A polar protein surface is hard to bind, because its groups are already well served by water and a binder has to make up for the water it displaces. The site on this target, a bacterial cupin domain-containing protein, poses that problem with a mix of histidine-rich loop, strand, short helix and charged side chains. The structures and outcomes below all come from computation, with no experimental measurement behind them.

Target sequence: MAINDPFFASGDRDWTDTDPGVKRRIMVWREDMMMVEVTFEKGASGTPHAHHHVQSTYVVEGAFEVTIDGVTQVVEKGGAFLVAPNLVHGVKALAAGHLIDAFSPMREDFL

Starting minibinder: MSERDRKIVDAYSEMLLRMFEKGQRTLNGLQLLRDFAKYQPELFKKAVKEVFEQVDDPELKEFVRELAQ

The two are predicted to dock like this:
């Protein structure tokens, strides 16, 4: 598997619309790790799902109602959450916001 | 089936219903369904079976058939 350029600068890649009011941009990756930026309009949500990838998410801006395995908490700017493999999770943007997701292994389905 | 597996099946059954019954098709949903079918095919089959008990949708049938190959 070819790896992406080890460097990413804002503006290097276009945004992809993934859900209503939600956009995604892949930043850096290789087979064992992928970092992705996601933006949300206020009130936008991703569909609840699960995947085998472990996921760490950092909240760059905004506030998110985060549900992991049935437990809900609000995570704000500067906060983070971790989703173990195969736990159902979802987020809802309480304000316009940005997340950074790190997956291990990479989300091949994004490529 | 474990409680975790049941939650996964329920989440993906709802995703399938949103996409195919309500016409709410999203790139994120399609990518997630492809990943789910690839890495957890038995749970995918359960979710599809439960959705087909509720809806009869030719596009869902074709989507499922393509992923089963």

The 69-residue binder meets the target mainly through its first two helices. Each mutant is made from the current lead, initially the starting design, and compared with it.

## Mutant 1: position 28

The replacement is N to S at position 28, in helix 2. Binder N28 shares a backbone hydrogen bond with target T18, hydrogen bonds to target D19 and rests against both. The change is predicted to be very harmful and is dropped. No reliable complex emerges. The shorter serine may hold this strand too loosely, at least with the rest of the interface as it stands.

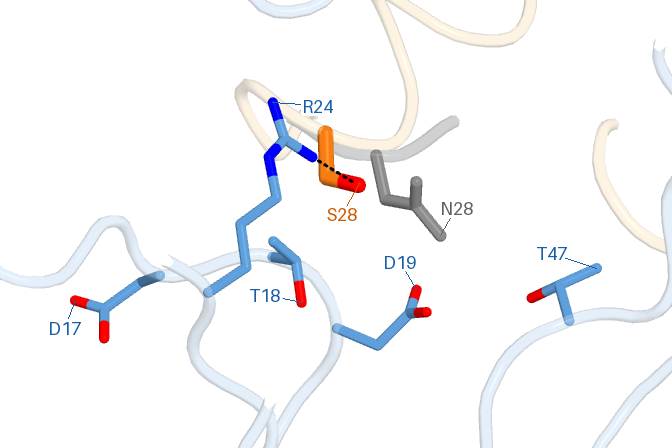
N to S at position 28 near target T18, D19 and R24, with the old side chain gray, the new one orange and target residues blue. Dashes in these pictures mark polar contacts in a single prediction; some don't hold up in repeat predictions, and the text doesn't count them.

## Mutant 2: position 11

In helix 1, A to S at position 11 adds a hydroxyl to a residue lying against target V88. The mutant comes out behind in the prediction and is not kept. Serine still touches V88 and adds a hydrogen bond to the backbone of target P48. That bond probably fails to repay the cost of drying a hydroxyl beside a valine.

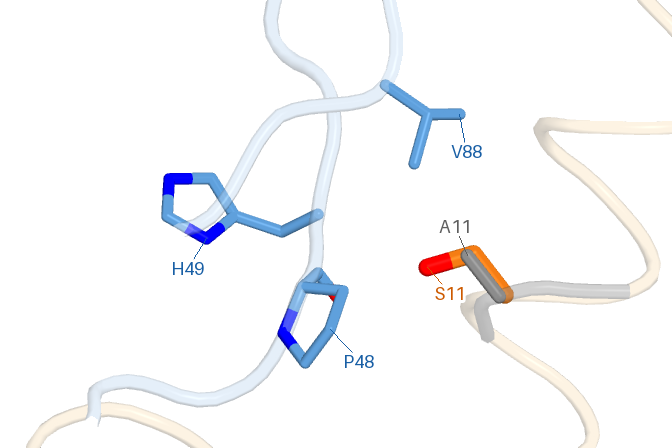
A to S at position 11, with target P48, H49 and V88.

## Mutant 3: position 35

Binder D35, in helix 2, sits against target D109, which shares its negative charge. With D to Q at position 35, the design is predicted to bind more tightly and becomes the current lead. Glutamine still touches D109, and also reaches target H51 and hydrogen bonds to the backbone of target A50. Relief of repulsion and these new contacts apparently outweigh the loss of a hydrogen bond between binder Q40 and target N86.

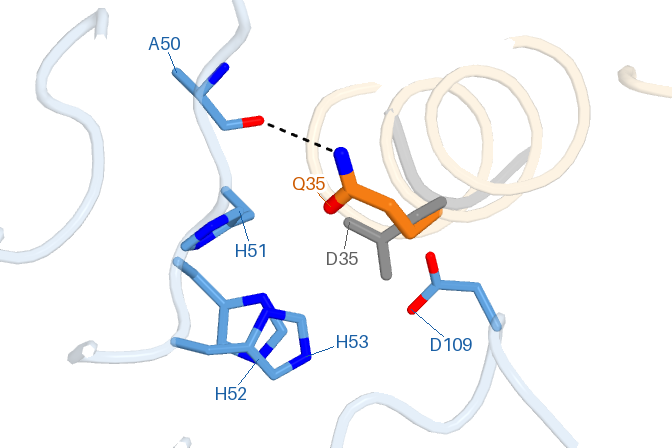
D to Q at position 35, with target A50, H51 and D109.

## Mutant 4: positions 4 and 12

This mutant combines R to K at position 4 with Y to F at position 12, both in helix 1. Binder R4 leans on target N86, while Y12 lies against target H49 and hydrogen bonds to the backbone of target A50. The pair is computed to be strongly unfavorable and is discarded. The binder has no dependable placement. Loss of the tyrosine hydroxyl is a plausible cause, but the lysine may contribute.

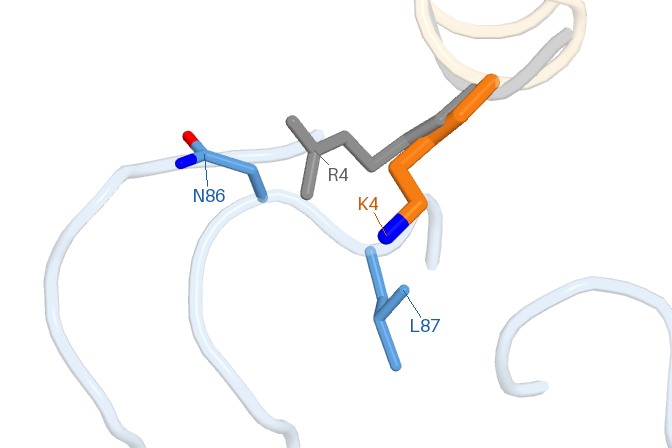
R to K at position 4, overlaid on the earlier pose beside target N86 and L87.

## Mutant 5: positions 15 and 31

The replacements are M to L at position 15 and Q to I at position 31. Binder M15 touches target T47. Binder Q31 hydrogen bonds to target R24 and the D109 backbone, and lies against target D109 and F110. The mutant is far inferior by the score, so the lead stands. No trustworthy arrangement is found. Isoleucine cannot make glutamine's side-chain hydrogen bonds, a likely cost, though the leucine's effect cannot be separated from it.

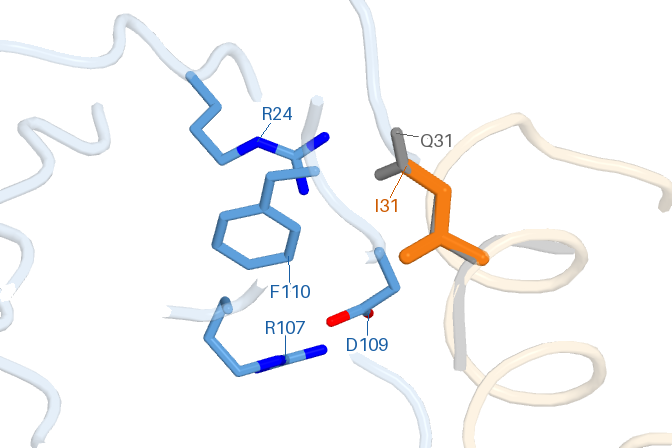
Q to I at position 31, overlaid on the earlier pose among target R24, D109 and F110.

## Mutant 6: positions 28 and 32

Helix 2 receives N to I at position 28 and L to F at position 32. Binder N28 bonds to target T18 and D19, and L32 rests on target H49. Predicted binding is much weaker, and neither replacement is kept. The prediction cannot place the binder with confidence. Isoleucine offers D19 no polar side chain and phenylalanine may crowd H49, so either could be responsible.

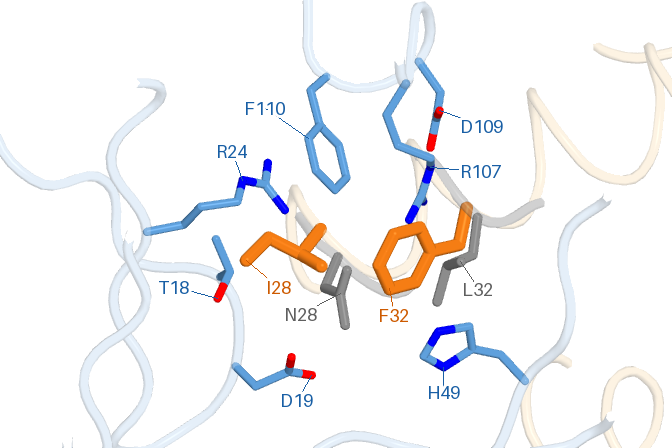
N to I at position 28 and L to F at position 32, overlaid on the earlier pose near target T18, D19 and H49.

## Mutant 7: position 28

N to S at position 28 is now made in the lead carrying Q35, where the asparagine still contacts target T18 and D19. It comes out far behind in the prediction and is set aside. Once more no credible complex forms, so Q35 alone is evidently not enough to accommodate serine here.

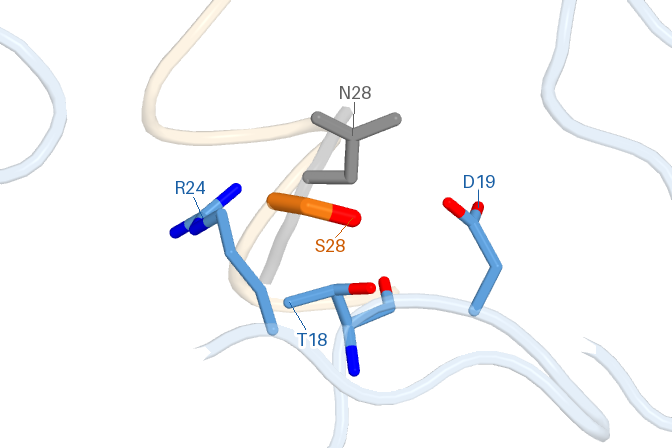
N to S at position 28, overlaid on the earlier pose near target T18, D19 and R24.

## Mutant 8: positions 29 and 32

Helix 2 takes G to N at position 29 and L to N at position 32. The glycine has no consistent target contact, and the leucine rests on target H49. Together they are predicted to be helpful, and this mutant becomes the current lead. Binder N29 hydrogen bonds to target T47, while N32 keeps the H49 contact and adds a hydrogen bond to target R107. Small amides seem to suit these polar neighbors, although the gain cannot be assigned to either alone.

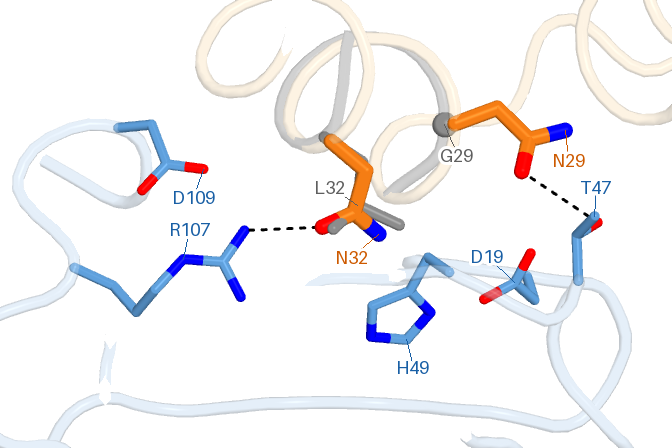
G to N at position 29 and L to N at position 32, with target T47, H49 and R107.

## Mutant 9: positions 7, 28 and 32

Here K to L at position 7 joins N to Y at position 28 and N to F at position 32. Binder K7 forms a salt bridge with target D69, N28 hydrogen bonds to target T18, D19 and R24, and N32 contacts target H49 and R107. The combination is computed to be highly unfavorable, leaving the lead unchanged. No convincing binding mode remains. Removing a charge pair while putting rings in place of two small amides probably costs both polar contacts and fit.

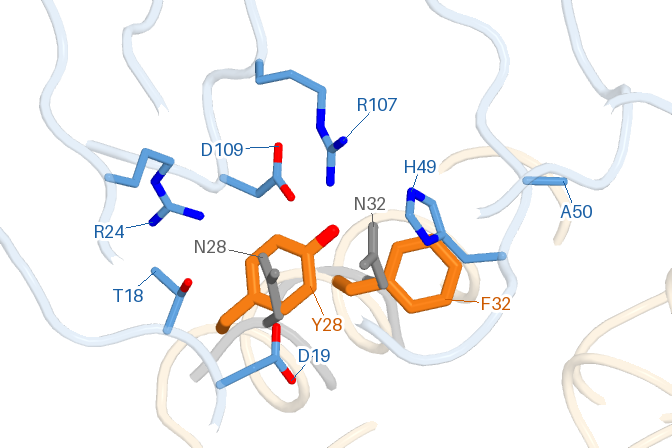
N to Y at position 28 and N to F at position 32, overlaid on the earlier pose near target D19, R24, H49 and R107.

## Mutant 10: positions 32 and 35

The replacements are N to Q at position 32 and Q to D at position 35. Binder N32 contacts target H49 and R107, and Q35 contacts target A50, H51 and D109. The mutant is predicted to bind much more weakly and is dropped. Q32 hydrogen bonds to both H49 and R107, but D35 loses A50 and H51 and again puts a negative charge beside D109. Mutant 3 points to the aspartate as a likely cause, without clearing the longer amide at 32.

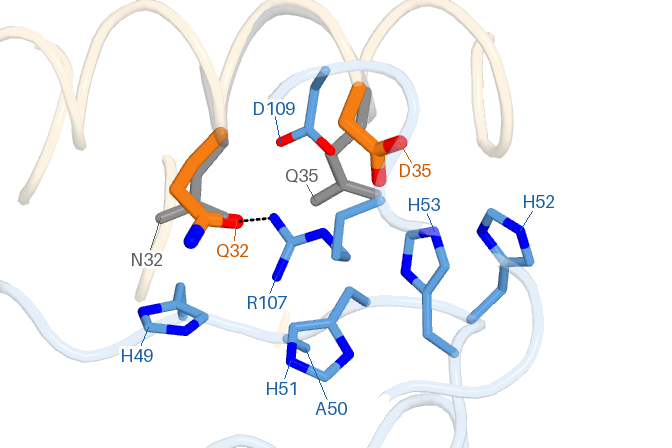
N to Q at position 32 and Q to D at position 35, with target H49, A50, H51, R107 and D109.

## Mutant 11: position 49

K to R at position 49 alters a helix 3 residue with no regular target contact. The replacement is predicted to be harmless but brings no gain, so the lead keeps lysine. Arginine makes no lasting contact either, and it preserves the charge, which likely explains the tie.

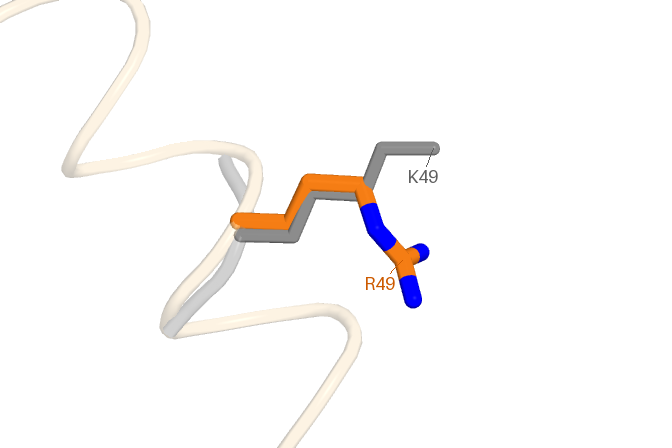
K to R at position 49, with no target residue near enough to draw.

## Mutant 12: positions 4, 20 and 28

This mutant carries R to N at position 4, F to Y at position 20 and N to S at position 28. Binder R4 leans on target N86, F20 has no steady partner on the target, and N28 bonds to target T18, D19 and R24. The combination is superior by the score and becomes the current lead.

Binder N4 hydrogen bonds to the N86 backbone, and Y20 stays out of the interface. S28 keeps the hydrogen bonds to T18 and D19 but loses the one to R24. Serine was very costly in mutants 1 and 7, so its effect appears to depend on context. N29 and N32, or the accompanying replacements, may supply support that was missing then.

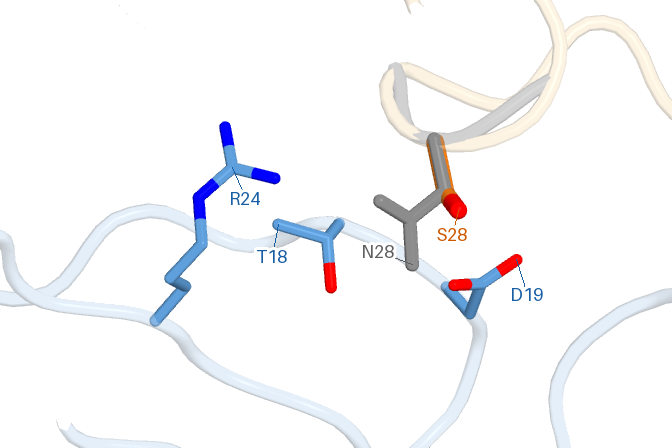
N to S at position 28, with target T18, D19 and R24.

## Mutant 13: positions 7 and 28

K to R at position 7 is paired with S to N at position 28. Binder K7 forms the salt bridge with target D69, and S28 bonds to target T18 and D19. The mutant comes out behind in the prediction and is not carried forward. R7 keeps the salt bridge and N28 keeps both hydrogen bonds, while a backbone bond to target T18 is lost at binder L27 and gained at binder T26. That shift may matter, but the contacts give no clear explanation.

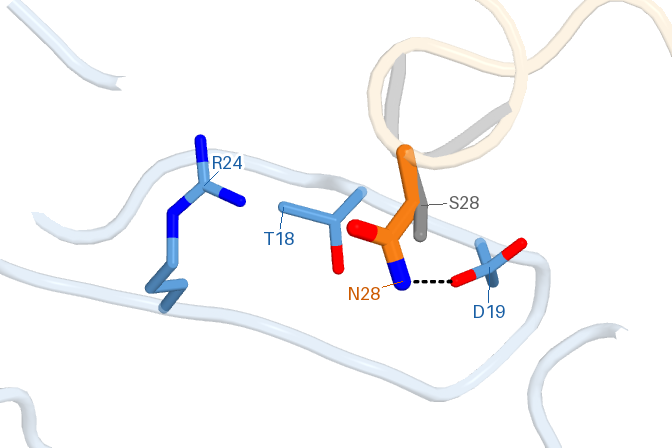
S to N at position 28, with target T18, D19 and R24.

## Mutant 14: positions 18 and 55

The replacements are R to K at position 18, where the helix 1 arginine rests on target T47, and V to I at position 55, a loop residue with no stable target contact. Predicted binding is essentially unchanged, and the lead is retained. K18 only grazes T47, I55 stays clear of the target, and binder Q31 regains contact with target D109. The arginine's contact seems to count for little.

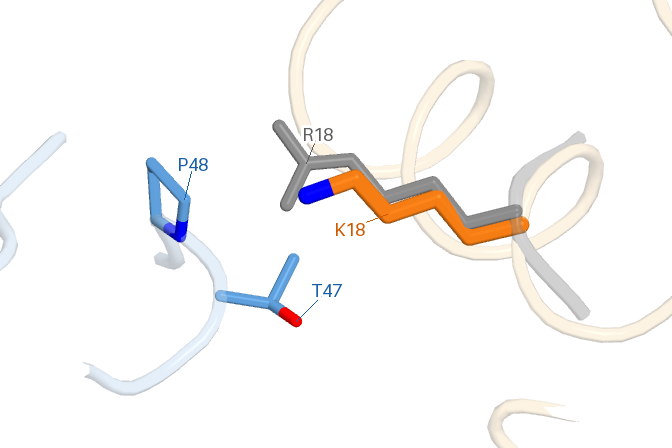
R to K at position 18, with target T47 and P48.

## Mutant 15: positions 4, 8 and 12

Helix 1 receives N to K at position 4, I to L at position 8 and Y to F at position 12. Binder N4 bonds to the target N86 backbone, I8 sits against target A50 and N86, and Y12 touches target H49 and bonds to the A50 backbone. The set is predicted to be harmful and is discarded. K4 loses its contact, L8 only brushes the target, and F12 touches H49 and A50 without the hydrogen bond. Binder Q35 also lets go of target A50 and H51, suggesting a general loosening along this loop that cannot be traced to one replacement.

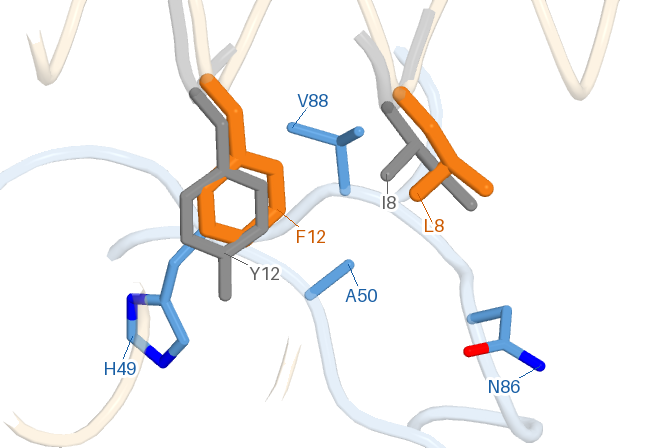
I to L at position 8 and Y to F at position 12, with target H49, A50, N86 and V88.

## Mutant 16: position 12

Y to M at position 12 is made alone, exchanging the ring that lies on target H49 and the hydroxyl that bonds to the target A50 backbone. The mutant is far inferior by the score, and tyrosine stays. Methionine touches both residues but makes no hydrogen bond to A50, and a restored bond from binder Q40 to target N86 does not compensate. Nonpolar contact alone appears insufficient here. The smaller loss in mutant 15 hints that the ring matters as well as the hydroxyl.

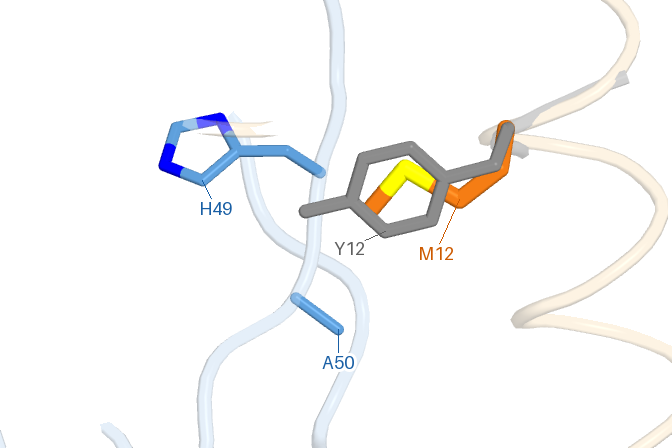
Y to M at position 12, with target H49 and A50.

## Mutant 17: positions 12 and 39

This mutant has Y to E at position 12 and Y to L at position 39. Binder Y12 contacts target H49 and A50, while Y39, in helix 2, lies against target H52 and hydrogen bonds to target E108. The pair is computed to be very unfavorable and is not kept. Both new side chains make only glancing contact. Binder Q35 trades target A50 and H51 for a hydrogen bond to target D109, and binder Q31 leaves target F110. The tyrosines probably brace helix 2 against this surface, though the share due to Y39 is unknown.

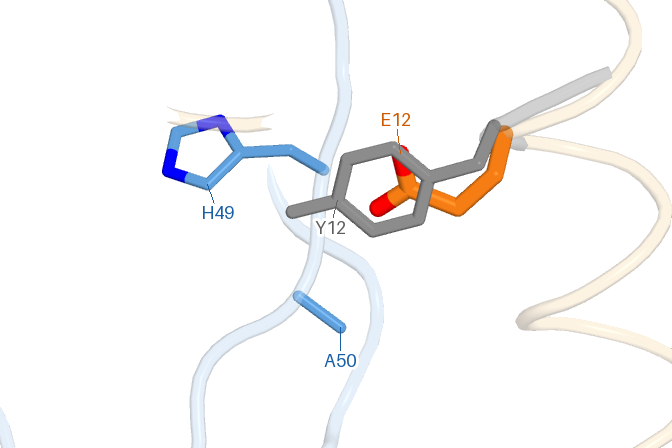
Y to E at position 12, with target H49 and A50.

## Mutant 18: position 18

R to D at position 18 reverses the charge of the binder residue resting on target T47. The mutant comes out about level in the prediction, and the lead is unchanged. Aspartate makes no persistent target contact. Together with mutant 14, this suggests that neither charge nor length matters much at this position.

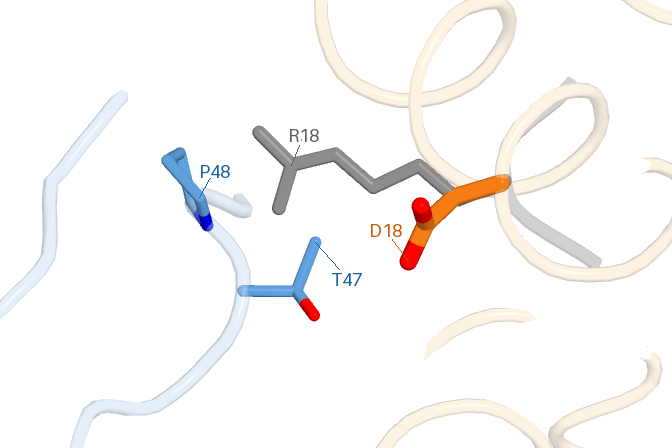
R to D at position 18, with target T47 and P48.

## What the target wants

The best design overall is mutant 12, which comes out far ahead of the start in the prediction and has a confidently modelled interface. It carries N4, Y20, S28, N29, N32 and Q35 in place of the original residues.

Final sequence: MSENDRKIVDAYSEMLLRMYEKGQRTLSNLQNLRQFAKYQPELFKKAVKEVFEQVDDPELKEFVRELAQ

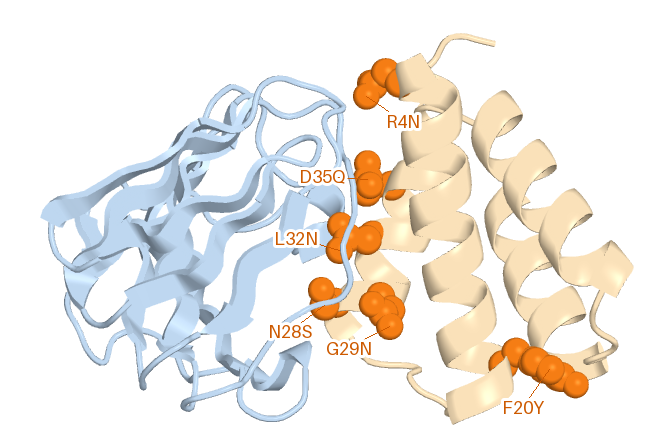
The whole final complex, with the target pale blue, the binder pale orange and side chains that differ from the start as orange spheres.

The predictions favor neutral hydrogen-bonding side chains along binder helix 2. Q35 reaches the target A50 backbone without repelling target D109, and its benefit is seen in isolation. N29 and N32, favored as a pair, serve target T47 and R107, and Q31 links target R24 to the D109 backbone. Position 28 suits a small polar residue that can bond to target D19 while the backbone pairs with target T18, with serine favored only in the later combination.

On helix 1, the clearest preference is for tyrosine at 12, with its ring on target H49 and its hydroxyl on the A50 backbone. Alanine is preferred to serine at 11, beside target V88. Binder N4 and I8 near target N86, K7 at target D69, M15 at target T47, and K38 and Y39 at target E108 complete the modelled grip, although none is tested alone. Positions 18 and 49 tolerate the replacements tried.

The predictions argue against a negative charge at binder position 35 and against giving up the tyrosine at 12. They also disfavor the combinations that put bulky or nonpolar side chains in place of the polar ones at 28, 31 and 32.